Substitutions in a minibinder against the calponin-homology domain of yeast transgelin

The target is the calponin-homology (CH) domain of Saccharomyces cerevisiae transgelin.

Target sequence: PEAIQNIKIWVYKSVLKEIAPPGDLLECLKDGTVLCKLANILYEADTGEANHISWKSSKMPFVQMDQISQFLSFSRKYGVPEDELFQTIDLFEKKDPAIVFQTLKSLSRYA

Starting binder sequence: MSAEEMYRAELEMFRAAKERLGETFYDIMDNAGLSERGEERLDARASEIFLAVFAMEGVTKRKLRRVLQ

The predicted pose of the binder on its target:
Amino acid sequence: PEAIQNIKIWVYKSVLKEIAPPGDLLECLKDGTVLCKLANILYEADTGEANHISWKSSKMPFVQMDQISQFLSFSRKYGVPEDELFQTIDLFEKKDPAIVFQTLKSLSRYA
Amino acid sequence: MSAEEMYRAELEMFRAAKERLGETFYDIMDNAGLSERGEERLDARASEIFLAVFAMEGVTKRKLRRVLQ
Repeated sequence: PEAIQNIKIWVYKSVLKEIAPPGDLLECLKDGTVLCKLANILYEADTGEANHISWKSSKMPFVQMDQISQFLSFSRKYGVPEDELFQTIDLFEKKDPAIVFQTLKSLSRYA
Repeated sequence: MSAEEMYRAELEMFRAAKERLGETFYDIMDNAGLSERGEERLDARASEIFLAVFAMEGVTKRKLRRVLQ
């Protein structure tokens, strides 16, 4: 619970500069938009290029899974080790919440 | 080619396939003039393919982890 709260603070307050919404963190991340926003901010800090990942708010499962997949592609190139990266279904179908949180924790250490 | 090199190449192949699927999906969604029902049907079919690619990628990731131990 403390670890999850620290991740929420890092994602929303530290990086996005947004108030974290109430509720389950995985549900907030499920459509991929927050993850893409996070990736874009980190990418711009490193490269100067804004809006690297094109994303949109959508209820369509393919769109949501594709956005999560793009975040994972970014995270891998950013330096997150393969063993610490979740797979799209770990978040989208809640198959392994712990590895989702591990990925975000790892990303915060490299940022 | 070593087993490690083979599995890394397989991962890159699946990741490239996912990118091409995304590009194709959006090209159709943006340009084909589909009804809302048609868009929902395309999304459902595309999602099935995506999930299959994720499953295959997952198997290859587990094989790579074993080789690296």

Every effect comes from comparing predicted complexes, so neither structures nor outcomes are measured.

The first candidate, E39G/E57D, is predicted to diminish binding greatly relative to the starting design. Both binder glutamates lie on helix 2, where Glu39 only grazes target Met60, and Glu57 target Arg76 and Gln87. The candidate cannot be placed reliably on the target. Such marginal contacts do not explain this, although glycine may destabilize the helix.

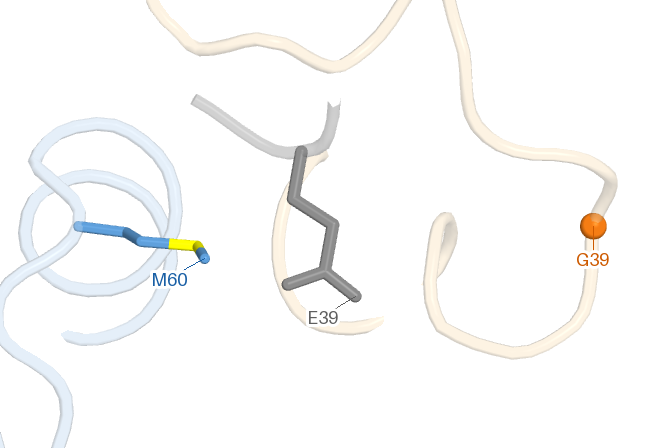
E39G overlaid on the earlier pose beside target Met60, with the old side chain gray, the new one orange and the target's residues blue. These views use one predicted model apiece and draw its polar contacts as dashes; the text counts only contacts that most of the models share.

R15K, on helix 1, is predicted to diminish binding. Binder Arg15 rests against the like-charged target Arg76 but forms a salt bridge with target Glu82. Lysine loses both contacts and sits near target Lys77, so it probably still suffers repulsion without the compensating bridge.

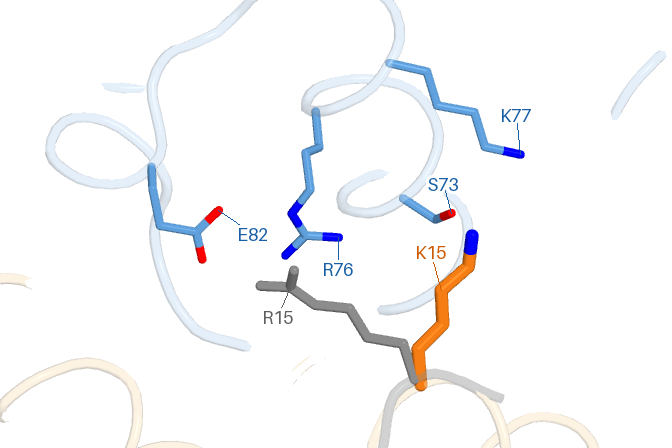
R15K with target Ser73, Arg76, Lys77 and Glu82.

Predicted binding also diminishes with Y26F/E57D. Binder Phe26 keeps the tyrosine's contact with target Val63 and adds Asp66, while Asp57 only brushes target Gln87. Binder Glu12 gains a salt bridge to target Arg76, but binder Lys61 loses its bridge to target Glu82 and binder Phe54 leaves target Met65, losses that may outweigh the gains.

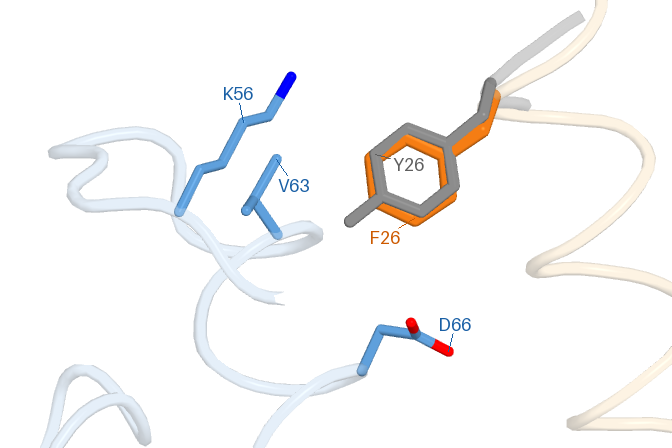
Y26F with target Lys56, Val63 and Asp66.

D43P/K61R is expected to diminish binding sharply. Binder Asp43 lies against target Met60 and Phe62 and hydrogen-bonds to the Phe62 backbone, while binder Lys61 engages target Glu82, Leu85 and Gln87. No dependable complex emerges for the candidate. Proline could remove the hydrogen bond and distort helix 2, but its effect cannot be separated from the arginine's.

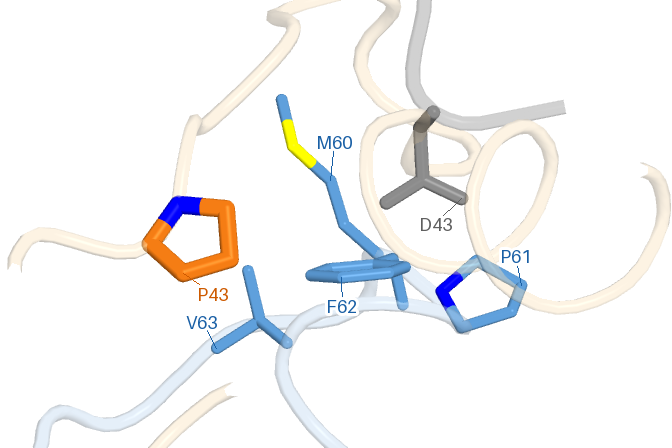
D43P overlaid on the earlier pose, with target Met60, Pro61, Phe62 and Val63.

L21V/A46F is predicted to boost binding and replaces the starting design as the current lead. On helix 1, Val21 packs against target Phe62, which leucine scarcely reached, and on helix 2, Phe46 meets the same ring with a much larger surface than alanine. Together they plausibly bury it better. Binder Glu12, Phe54 and Lys61 also gain polar contacts with target Arg76, Gln87 and Glu82, respectively, though some packing on target Val63 and Met65 is lost.

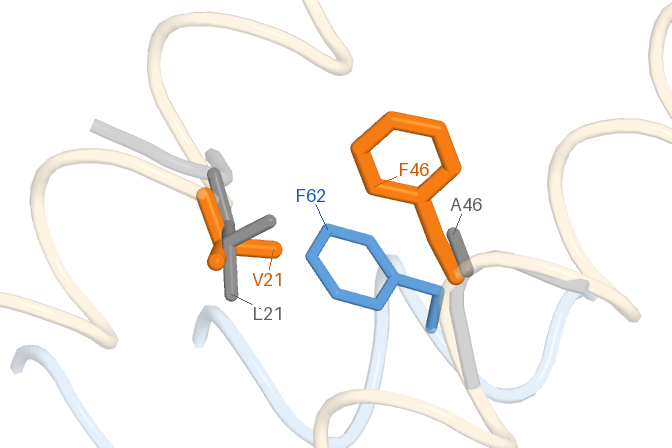
L21V and A46F around target Phe62.

Against this new lead, E12D/F46L diminishes predicted binding. The shorter Asp12 on helix 1 loses the salt bridge to target Arg76, and Leu46 still touches target Phe62 but lacks an aromatic ring. Either change could be responsible.

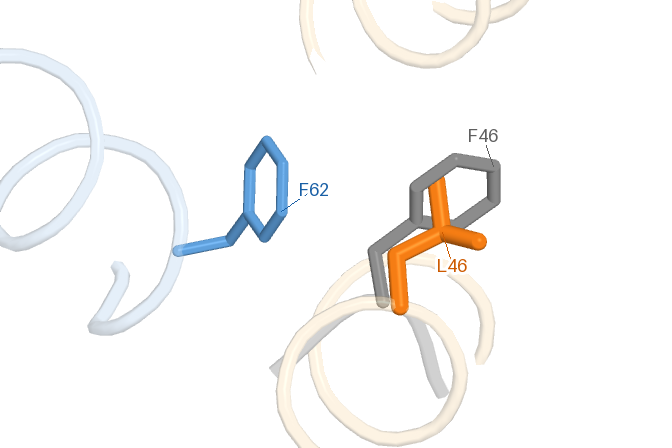
F46L beside target Phe62.

F46Y/L64E is likewise predicted to diminish binding. Binder Tyr46 stays on target Phe62, whereas Glu64 gives up the leucine's packing against target Glu82, perhaps because the two acids repel. The salt bridge from binder Glu12 to target Arg76 and the backbone hydrogen bond from binder Phe54 to target Gln87 also disappear.

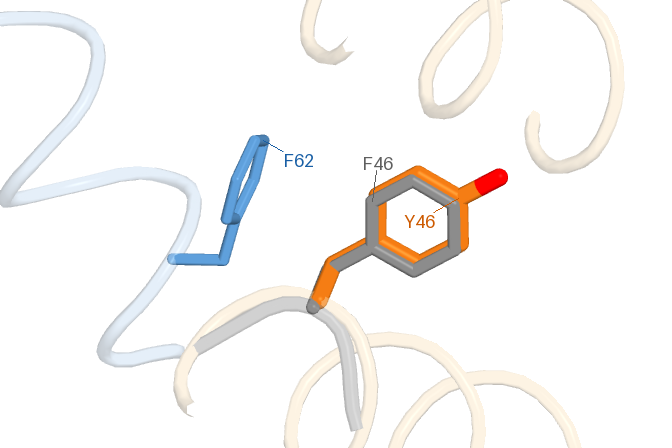
F46Y beside target Phe62.

On its own, S47Y diminishes modelled binding. Binder Ser47, on helix 2, hydrogen-bonds to the backbone of target Phe62. Tyrosine trades this for packing on target Pro61 and Met65 and a hydrogen bond to Glu93, while binder Phe54 loses its hold on target Gln87 and Ile89. The bulky ring may shift how the helix sits.

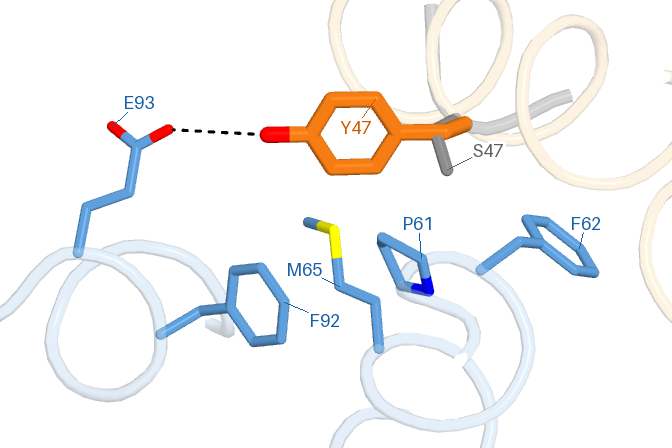
S47Y with target Pro61, Phe62, Met65, Phe92 and Glu93.

Y26L/E57Q is predicted to diminish binding greatly. Binder Leu26 loses the tyrosine's faint contacts with target Lys56, Val63 and Asp66, and Gln57 skims target Gln87 as glutamate did. Binder Lys61 also loses its hydrogen bond to the target Glu82 backbone. These small changes do not account for so large an effect.

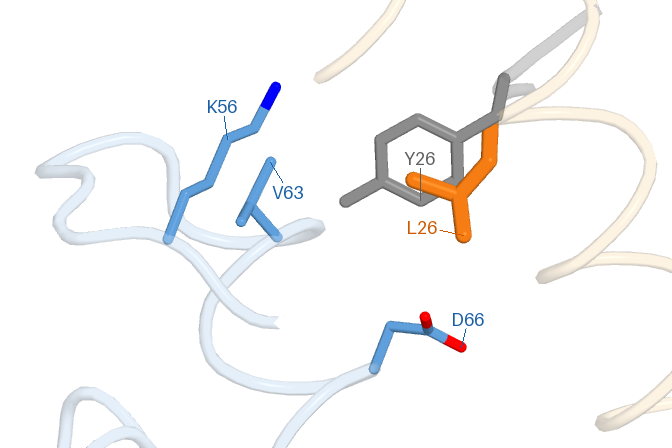
Y26L with target Lys56, Val63 and Asp66.

The charge reversal R15E is predicted to boost binding and joins L21V/A46F in the current lead. Binder Glu15 still lies against target Arg76, but now forms a salt bridge where two positive charges met. This apparently outweighs losing the bridges from binder Arg15 to target Glu82 and from binder Glu12 to target Arg76. Binder Glu57 also gains a hydrogen bond to target Gln87.

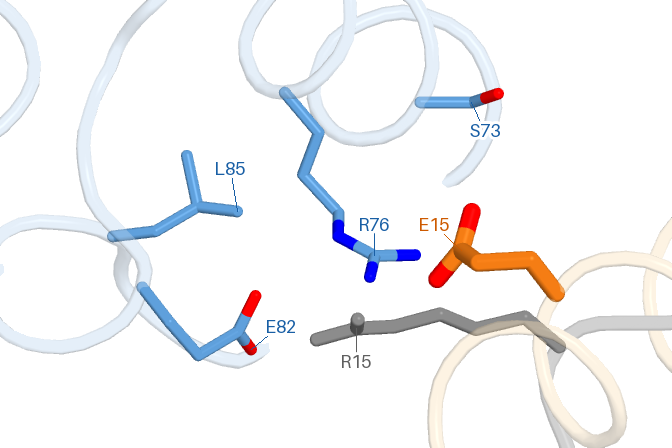
R15E with target Ser73, Arg76, Glu82 and Leu85.

E15H/G58R leaves predicted binding about the same and is not kept. Binder His15 replaces the salt bridge with hydrogen bonds to target Arg76 and Glu82. On helix 2, where glycine hardly reached target Gln87, Arg58 hydrogen-bonds to it, packs against Ile89 and forms a salt bridge with Asp90. A gain at one site may offset a loss at the other.

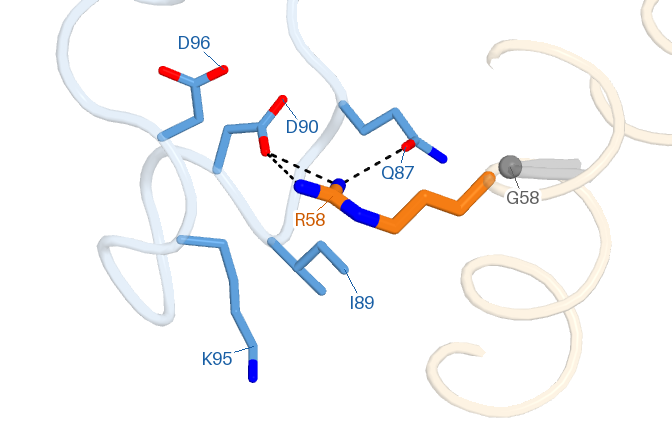
G58R with target Gln87, Ile89, Asp90, Lys95 and Asp96.

Little change in binding is expected from V21L/F54D, so the current lead stands. Binder Leu21 packs against target Phe62 as valine did. Asp54 loses the ring's packing on target Thr88 and Ile89, but keeps the backbone hydrogen bond to Gln87 and adds a bond to the Ile89 backbone, which may compensate.

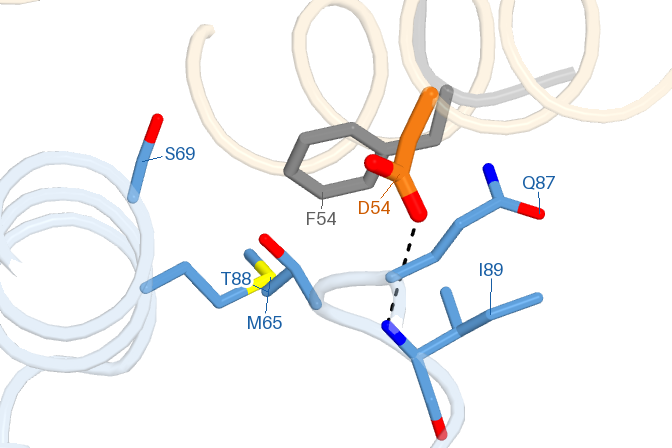
F54D with target Met65, Ser69, Gln87, Thr88 and Ile89.

F50I is also predicted to be roughly neutral and is not carried forward. Binder Ile50, on helix 2, retains contact with target Phe62 and Met65 but not Asp66, and binder Leu51 and Phe54 close in on target Met65. An aliphatic side chain seems sufficient here.

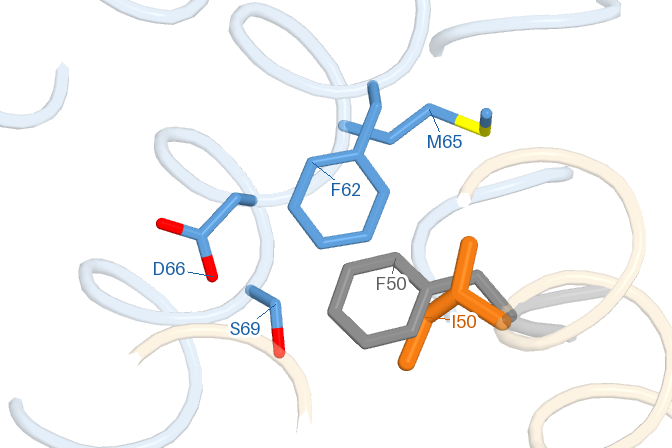
F50I with target Phe62, Met65, Asp66 and Ser69.

With S47A/G58R, computed binding is essentially unchanged, and the current lead remains. Binder Ala47 packs against target Phe62 in place of the serine's hydrogen bond. Arg58 again engages target Gln87, Ile89 and Asp90, but binder Phe54 and Glu57 lose their hydrogen bonds to Gln87, so the exchanges may cancel.

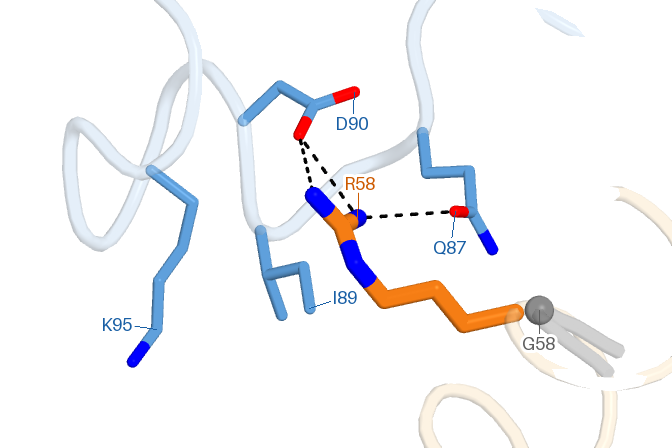
G58R with target Gln87, Ile89, Asp90 and Lys95.

Y26D/D43L is predicted to diminish binding severely, leaving no trustworthy bound arrangement. In the current lead, binder Asp43 hydrogen-bonds to the backbone of target Phe62 and Val63, which a leucine side chain cannot do. Asp26 may also bring a negative charge near target Asp66, which the tyrosine only grazed. Both could contribute.

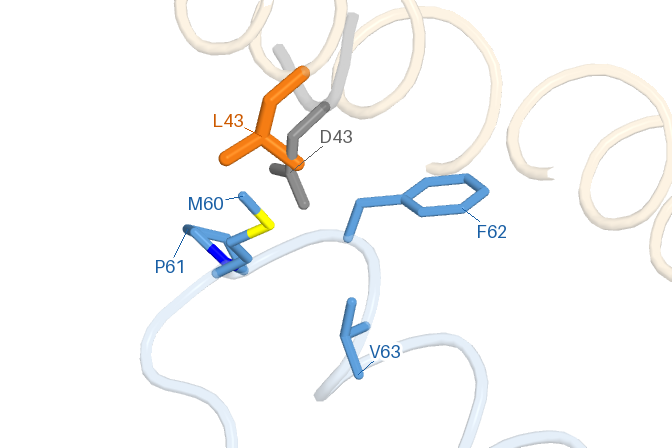
D43L with target Met60, Pro61, Phe62 and Val63.

Modelled binding diminishes greatly with F46H/L64P. Binder His46 offers target Phe62 a more polar ring, and Pro64 loses contact with target Glu82 and may disrupt helix 2. Hydrogen bonds from binder Asp43 and Phe54 to target Val63 and Gln87 are lost, and new contacts with target Ser69 and Thr88 apparently do not compensate.

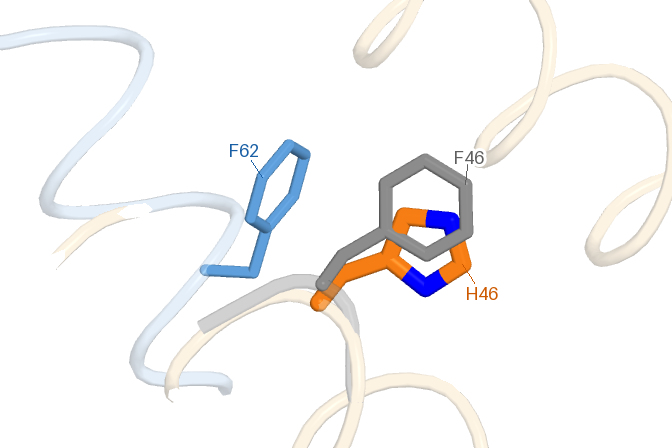
F46H beside target Phe62.

V21W/G22N is predicted to diminish binding steeply. Binder Trp21 still packs against target Phe62, and Asn22 hydrogen-bonds to target Asp66, which glycine scarcely touched. However, binder Glu57 and Lys61 lose hydrogen bonds to target Gln87 and Glu82. The larger residues on helix 1 may crowd the interface, though the contacts do not establish this.

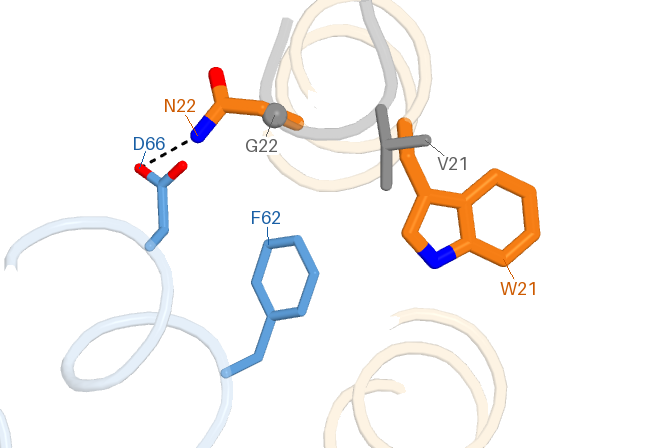
V21W and G22N with target Phe62 and Asp66.

The best design overall carries R15E/L21V/A46F. It has a confidently modelled interface and is predicted to bind far better than the starting design.

Final binder sequence: MSAEEMYRAELEMFEAAKERVGETFYDIMDNAGLSERGEERLDARFSEIFLAVFAMEGVTKRKLRRVLQ

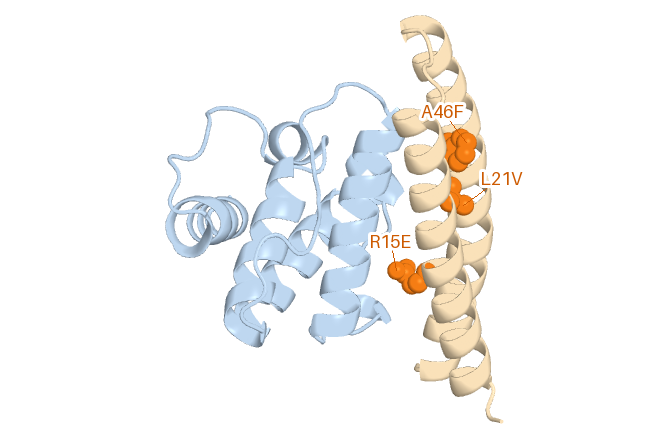
The final complex, with the target pale blue, the binder pale orange and the side chains changed by R15E/L21V/A46F as orange spheres.

The predictions favor a binder that surrounds target Phe62 with hydrophobic side chains at positions 21, 25, 46 and 50. Phenylalanine is the best-supported choice at 46, although it is never varied alone, while 50 accepts isoleucine and 21 appears to accept valine or leucine. Beside this cluster, they favor binder Asp43 bonding to the target backbone and a small residue at 47. Target Arg76 is best met by glutamate at binder position 15, and target Glu82 by binder Lys61 and Leu64. Binder positions 54 and 58, facing target Gln87 to Asp90, appear more permissive.

The predictions disfavor a positive charge at binder position 15 and a bulky ring at 47. Less certainly, because these come from paired substitutions, they also disfavor introducing proline or glycine into helix 2, enlarging positions 21 and 22 together, and replacing binder Tyr26, Asp43 or Glu57.